# A nanobody against the malonate decarboxylase acyl carrier protein

The starting design was a 122-residue nanobody, modelled across the strands and a neighbouring helix of the malonate decarboxylase acyl carrier protein from Bacillaceae. Every structure and every effect on binding described here came from calculation, not experiment.

Target sequence: MEKISYTFPATKQIEHFAHVGVVGSGDLEVIIKPTNHSKTNITIRTGIRGYKTIWESVIHRFFQEHDISAEVKINDFGATPGVVKLRLEQALEVCCHDKYNKN

Starting nanobody: QVQLQESGGGSVQAGGSLKLSCAASGRLGSNSLMGWFRQAPGQDREFVATILASGITSYADSVKGRFTISRDNAKNTGYLQMNSLKPEDTAVYYCAAVRDAYTDEGPNDVYWGQGTQVTVSS

A model of the two together, with the target as the first chain:
Amino acid sequence: MEKISYTFPATKQIEHFAHVGVVGSGDLEVIIKPTNHSKTNITIRTGIRGYKTIWESVIHRFFQEHDISAEVKINDFGATPGVVKLRLEQALEVCCHDKYNKN
Amino acid sequence: QVQLQESGGGSVQAGGSLKLSCAASGRLGSNSLMGWFRQAPGQDREFVATILASGITSYADSVKGRFTISRDNAKNTGYLQMNSLKPEDTAVYYCAAVRDAYTDEGPNDVYWGQGTQVTVSS
């Protein structure tokens, strides 16, 4: 498995852990842990070699729009770019759900 | 270790323009990121723009079409051209940098400047 790490500046504090995704072909697991370091640290483990440029594009775009102070761990089981985006969005909703959980 | 120095802040009337500069005093690698963030009084610091050494950019929705981020890798300097300024753009603007924004060696540090004031009067 390849391991890739990303670091971005971040301004948004989050309150909750998130753990989403399924261990299965064509999917990924995403874990988001709040930090107070004003940066997003993303570590990706992937079973697909040579996808570093694709990961960079997806991760850069997503975490510039959502600059959360967190450690993010991604275990990729062969997800397409669309599945990656979906699981990241789900994880974000979980870690930031306080705004939406009023009922 | 990277040190960042912002310059180019000041006061302008709405509709005006300013260009901010951020000089880095350390080596920024081929995987580096430079960015601009801002903090208005009573508000949290917020993302404005980032640029990778490769030239790939990203912008906050509130500044798209008005602000342009750029960098001169030879000078280790980033720039933010701010056009069509609005009073809502009034803030302290902070430069940020990551020397190696991606690596197989683990997390990296983020470096921040001390900020430069931009004031847009109506």

With each chain numbered sequentially, CDR3 residues A101 and T103 paired backbone to backbone with target strand residues T7 and S5. Between them, Y102 lay against target Y6, K52 and E56. Nanobody L33, F37, A96, V98, V110 and W112 surrounded target P9, while F47, T50, L52 and S58 of the nanobody met the target helix at H60 and Q64. This design was the initial reference, the running best on which each mutant was built and against which it was judged.

## L33->A + Y102->H

Predicted affinity was lower with L33->A + Y102->H. L33 had rested on target F8 and P9, and Y102 on target Y6, K52 and E56. Both replacements were smaller and may have covered those surfaces less well, but the mutant could not be placed reliably, so its contacts were unknown.

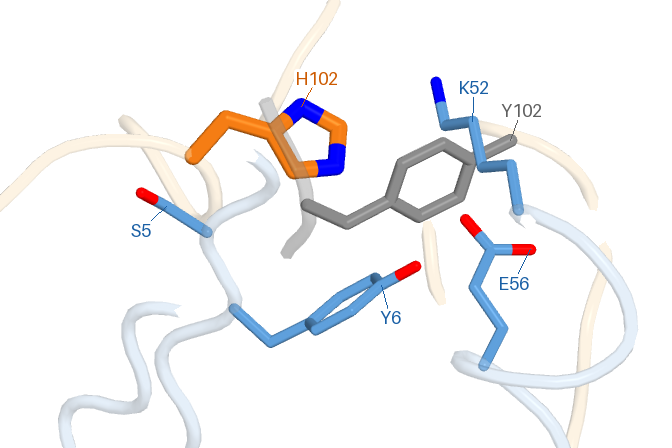
Y102->H is shown near target S5, Y6, K52 and E56, with the old side chain gray, the new one orange and target residues blue. Throughout, dashed lines are the polar contacts of just the one model drawn; the text counts only contacts that most of the models share.

## V98->Q + Y102->S

V98->Q + Y102->S was predicted to weaken binding greatly, and no dependable bound model emerged. Plausibly, a longer, polar glutamine suited target T7 and P9 poorly where valine had packed, while serine gave up the surface of the tyrosine ring.

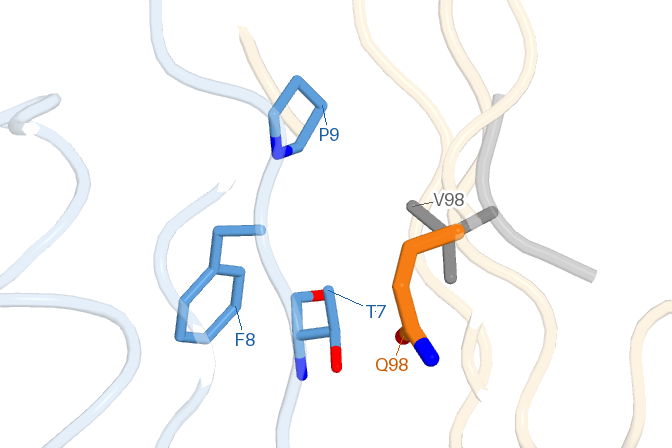
V98->Q is shown beside target T7, F8 and P9.

## L33->I + Y102->D

L33->I + Y102->D was predicted to destabilize the complex, so the starting design remained the reference. The bound arrangement was again uncertain. Isoleucine's branching may have fitted target F8 and P9 less well, and aspartate would have put negative charge near target E56.

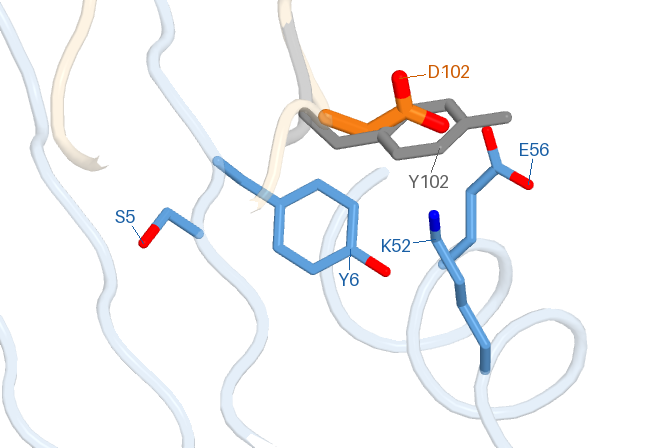
Y102->D is shown with target S5, Y6, K52 and E56.

## S58->Q + Y102->I

With S58->Q + Y102->I, predicted affinity was higher, and this mutant became the reference. S58 had reached only target Q64, whereas the longer glutamine lay along H60, R61 and Q64 of the helix. I102 kept target Y6 and E56 but let go of K52. Nearby, nanobody T50 gained a hydrogen bond to target H60, and nanobody L52 came against target E56. Broader coverage of the helix was a likely explanation, though neither replacement could be credited alone.

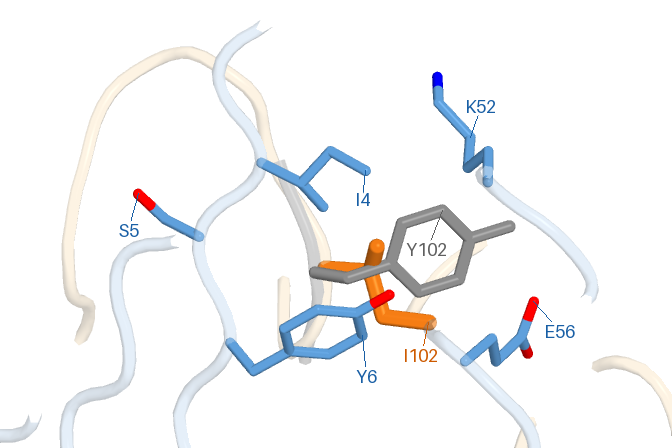
Y102->I is shown among target I4, S5, Y6, K52 and E56.

## I56->L + E105->D

I56->L + E105->D was predicted to strengthen binding, and both replacements were carried forward. Isoleucine had only grazed target E56 and H60; leucine, which branches farther from the backbone, settled onto both and onto S57. D105 just brushed target S5, where glutamate had made no lasting contact. The closer fit on the helix seemed to outweigh a lost salt bridge between nanobody D109 and target K39.

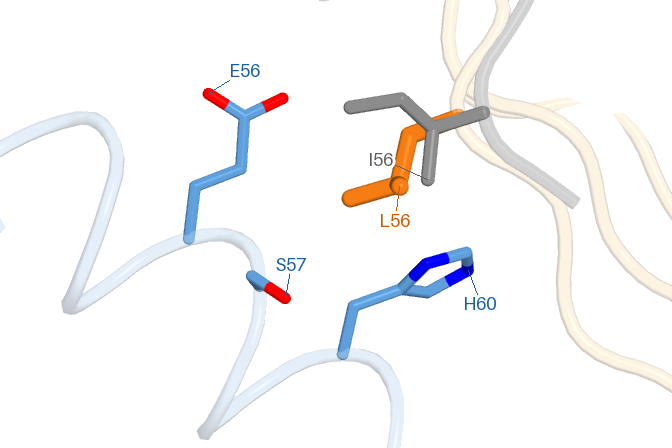
I56->L is shown against target E56, S57 and H60.

## R99->K + T103->A

R99->K + T103->A was predicted to stabilize the complex and became the new reference. Neither position changed its own contacts: 99 still had no steady partner, and A103 kept the backbone pairing with target S5. The gains lay farther along CDR3, where D105 formed a salt bridge with target K3, G106 made a backbone hydrogen bond to target S5, and P107 reached target K39. Perhaps the loop sat more closely, though which replacement allowed that was unresolved.

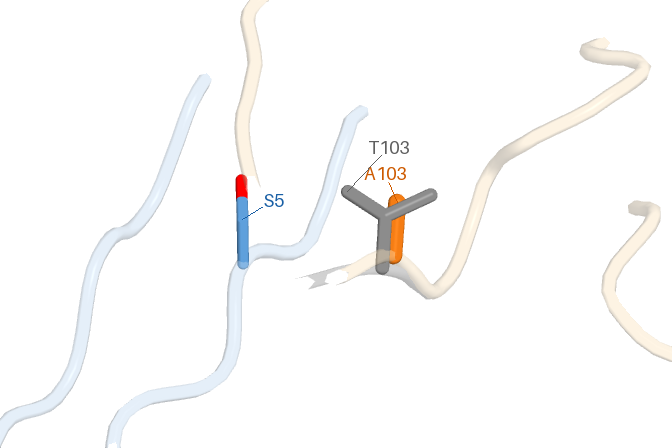
T103->A is shown next to target S5.

## Q58->N + A103->T

Predicted affinity was lower for Q58->N + A103->T. The shorter asparagine kept target Q64 but traded packing on target H60 and R61 for hydrogen bonds to their backbone. With threonine restored, the D105 bridge to target K3 and the G106 bond to target S5 disappeared, suggesting that alanine at 103 had helped seat the loop.

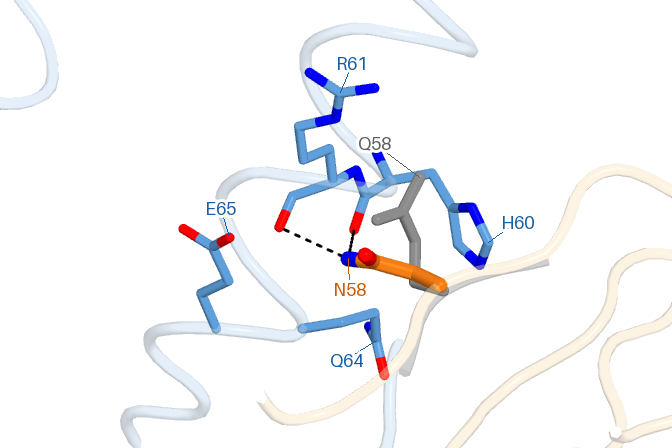
Q58->N is shown with target H60, R61, Q64 and E65.

## I102->L + V110->T

I102->L + V110->T was predicted to destabilize the complex severely, and its placement was too uncertain to read contacts. V110 had lain against target P9 and K39, so threonine would have brought a hydroxyl to a largely nonpolar contact. Leucine may also have matched target Y6 and E56 less well than isoleucine.

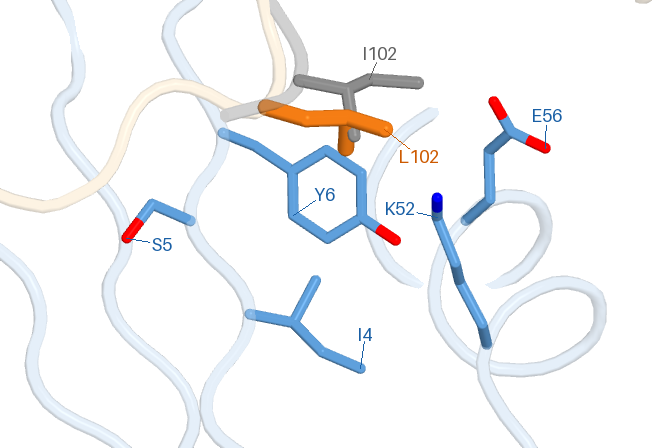
I102->L is shown among target I4, S5, Y6, K52 and E56.

## L52->R + G106->T

For L52->R + G106->T, predicted affinity was much lower. Arginine kept leucine's packing and added a salt bridge to target E56 and a hydrogen bond to target H60. Nanobody I102 also reached target K52, and D109 regained target K39. However, nanobody T50 lost its bond to target H60, L56 came away from target E56 and S57, and T106 lacked glycine's backbone bond to target S5. The new charge pairs apparently could not compensate for the disturbed fit.

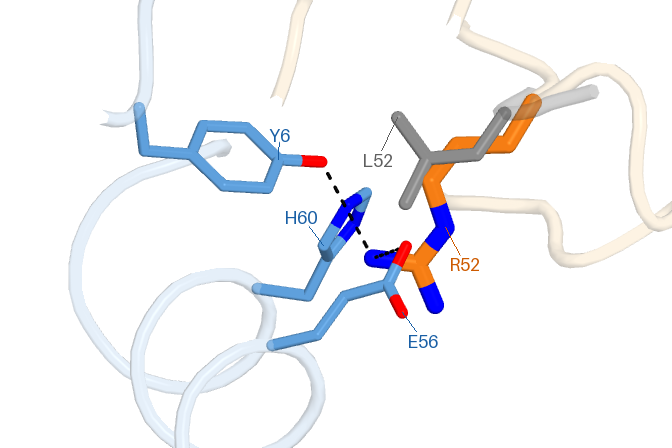
L52->R is shown beside target Y6, E56 and H60.

## A101->S + D105->V

A101->S + D105->V left predicted affinity about the same, and the reference stood. Serine preserved the pairing with target T7 and added a hydrogen bond to its backbone. Valine gave up the salt bridge to target K3 and merely skimmed S5. Either gain and loss cancelled, or neither mattered much.

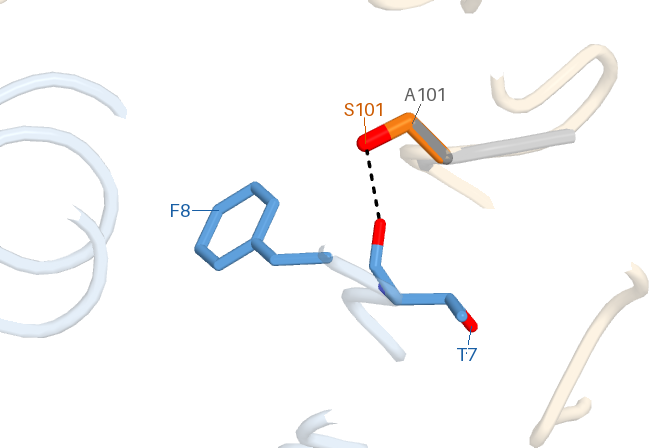
A101->S is shown with target T7 and F8.

## G106->A + P107->A

G106->A + P107->A was predicted to weaken binding. A106 exchanged the backbone bond to target S5 for glancing contacts with target S5, T7, N41 and T43, and A107 lost proline's packing on target K39 and N41. Glycine and proline often support turns that alanine reproduces poorly, which may have applied here.

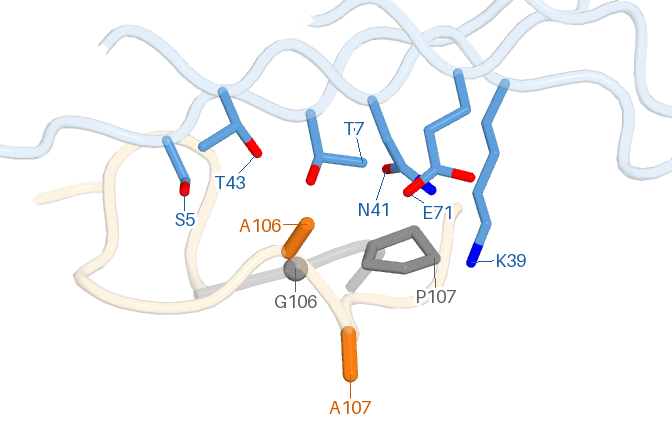
G106->A + P107->A is shown near target S5, T7, K39, N41, T43 and E71.

## A101->F + I102->F

Predicted affinity was far lower with A101->F + I102->F. F101 reached target Y6, F8 and H60 but no longer paired with the T7 backbone, while F102 kept only target Y6. Nanobody L56, D105 and G106 lost their holds on target E56, K3 and S5, respectively, although D109 recovered its bridge to target K39. The adjacent rings probably pushed CDR3 out of its fit along the strand.

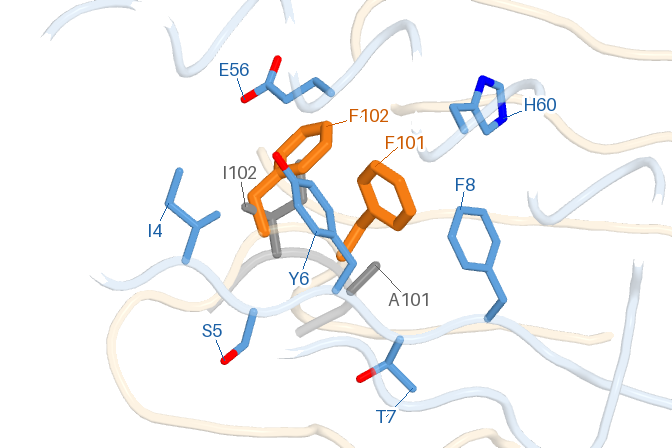
A101->F + I102->F is shown among target I4, S5, Y6, T7, F8, E56 and H60.

## L52->F + V98->L

L52->F + V98->L was predicted to weaken binding sharply and yielded no trustworthy model of the complex. L52 had fitted against target E56 and H60, and V98 against target T7 and P9. Both replacements stayed hydrophobic but grew, suggesting limited room at one site or both.

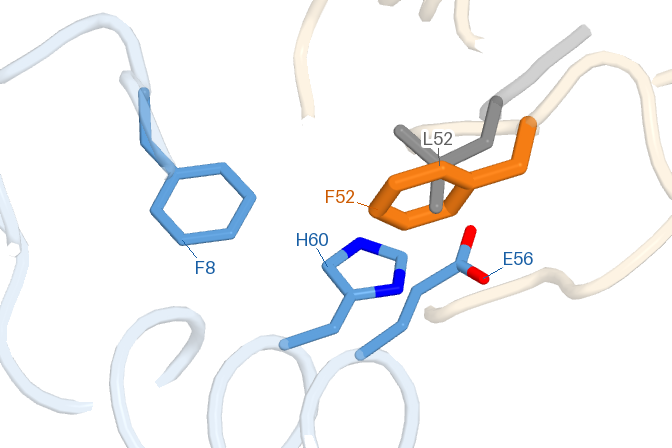
L52->F is shown beside target F8, E56 and H60.

## I102->Y + N108->G

I102->Y + N108->G was predicted to destabilize the complex substantially. Tyrosine lay on target I4 and Y6, without isoleucine's contact to E56. G108 kept the backbone bonds to target T7 and K39, but nanobody L56, D105 and P107 lost contacts with target E56, K3 and K39, respectively. Bulk at 102, added flexibility at 108, or both could have unsettled the interface.

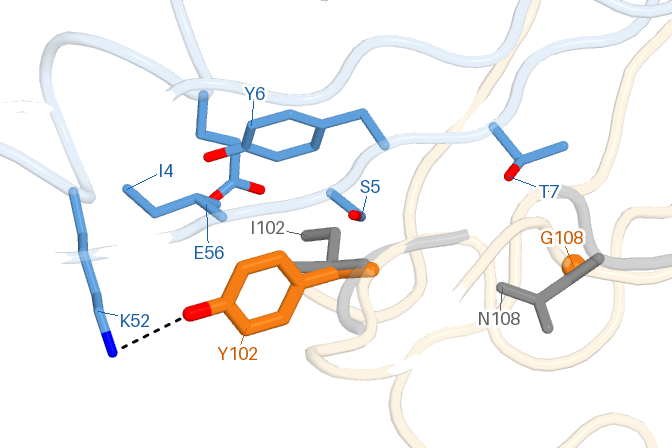
I102->Y + N108->G is shown with target I4, S5, Y6, T7, K52 and E56.

## A96->V + D104->E

Predicted affinity hardly moved with A96->V + D104->E, and neither was kept. Valine rested on target P9 as alanine had, and either acid at 104 only brushed target K3 and S5. This side of the proline site appeared to have some spare room.

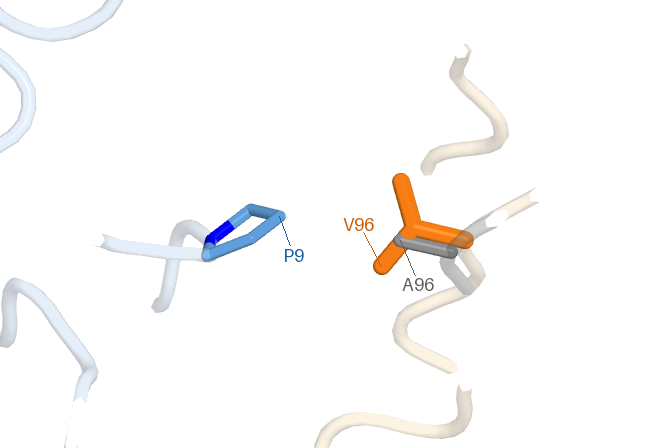
A96->V is shown against target P9.

## L56->I + Q58->T

L56->I + Q58->T was predicted to leave binding essentially unchanged, so the reference stayed. Isoleucine had only light contact with target E56, S57 and H60, where leucine had packed. Threonine lost target Q64 but kept R61 and hydrogen-bonded to H60, which may have offset the looser packing.

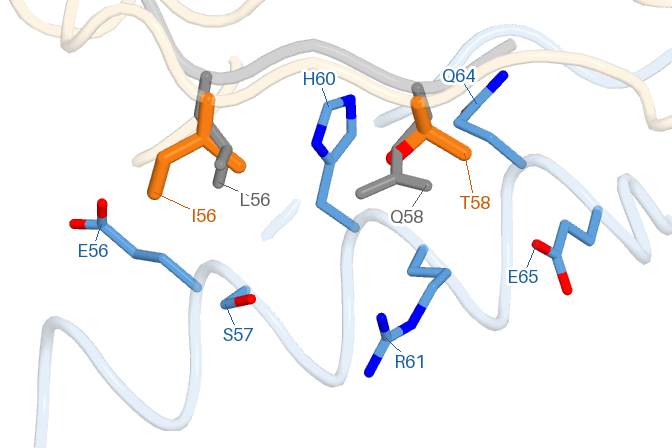
L56->I + Q58->T is shown along target E56, S57, H60, R61, Q64 and E65.

## D104->E + N108->H

D104->E + N108->H made little difference to predicted affinity and was not adopted. E104 remained marginal beside target K3 and S5, and H108 retained the backbone bonds to target T7 and K39, which evidently did not require asparagine. Nanobody D105 swapped its bridge to target K3 for a backbone bond to target S5.

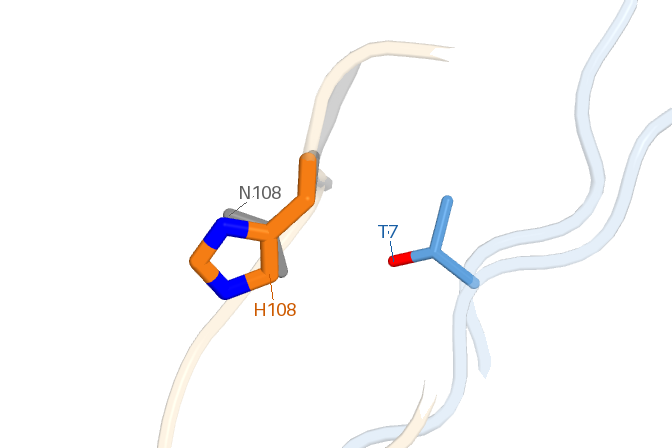
N108->H is shown next to target T7.

## L56->I + V110->E

With L56->I + V110->E, predicted affinity was much lower, and the binding geometry could not be established. Isoleucine at 56 had been tolerated alongside T58, so suspicion fell mainly on glutamate. It would have placed a charge where valine covered target P9, a cost that nearby target K39 might not have repaid.

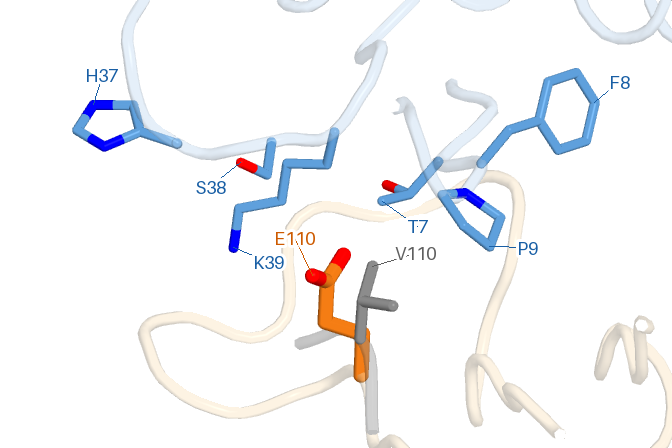
V110->E is shown laid onto the reference's pose, near target T7, F8, P9, H37, S38 and K39.

## V98->H + A103->N

V98->H + A103->N was predicted to weaken binding greatly, and no reliable complex was obtained. Histidine was probably too large or polar for valine's place on target T7 and P9. Asparagine may also have disturbed the loop where A103 had paired with target S5.

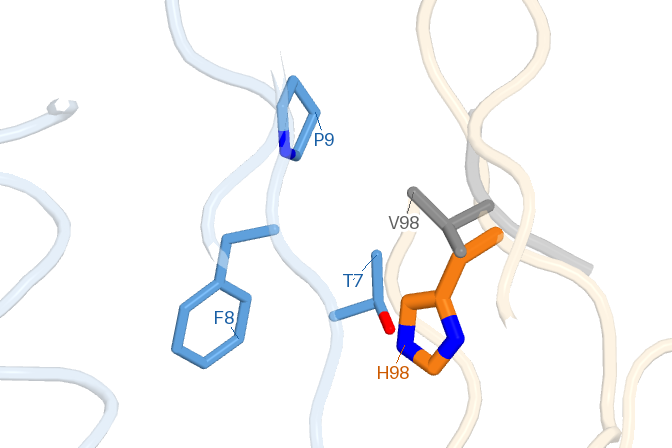
V98->H is shown beside target T7, F8 and P9.

## The resulting design

The best design was the reference established by R99->K + T103->A. It carried I56->L + S58->Q + R99->K + Y102->I + T103->A + E105->D, had a confidently modelled interface, and showed much higher predicted affinity than the start.

Final nanobody: QVQLQESGGGSVQAGGSLKLSCAASGRLGSNSLMGWFRQAPGQDREFVATILASGLTQYADSVKGRFTISRDNAKNTGYLQMNSLKPEDTAVYYCAAVKDAIADDGPNDVYWGQGTQVTVSS

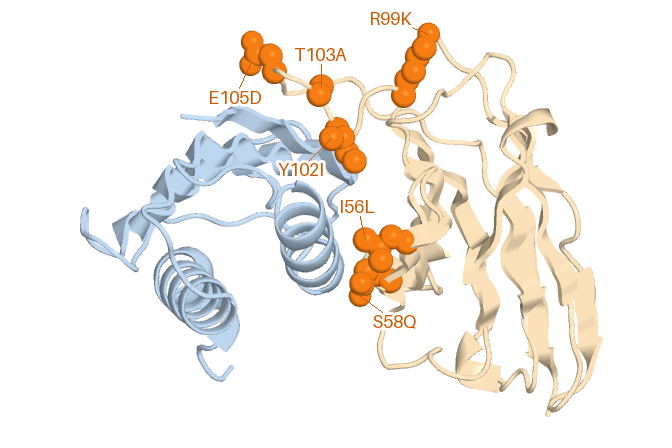
The whole final complex is shown with the target pale blue, the nanobody pale orange and side chains that differ from the start as orange spheres.

## What the predictions favored

Because replacements came in pairs, preferences at single positions remained inferences. Around target P9, the predictions favored a nonpolar enclosure of nanobody L33, F37 and W112, with alanine or valine at 96 and compact valines at 98 and 110. On the target helix, they favored nanobody leucines at 52 and 56, hydrogen bonding from T50, and glutamine at 58, although I56 with T58 did about as well.

Along target S5 to T7, they favored backbone pairing through small CDR3 residues: alanine or serine at 101 and alanine at 103, with isoleucine between them on target Y6 and E56, and G106 and P107 left intact. Nanobody positions 104 and 105 were more forgiving.

The changes to avoid were larger side chains at 52 or 98, polar ones at 110, and aromatic bulk at 101 and 102. Extra salt bridges did not ensure higher predicted affinity; close packing and an undisturbed CDR3 backbone were the better guides.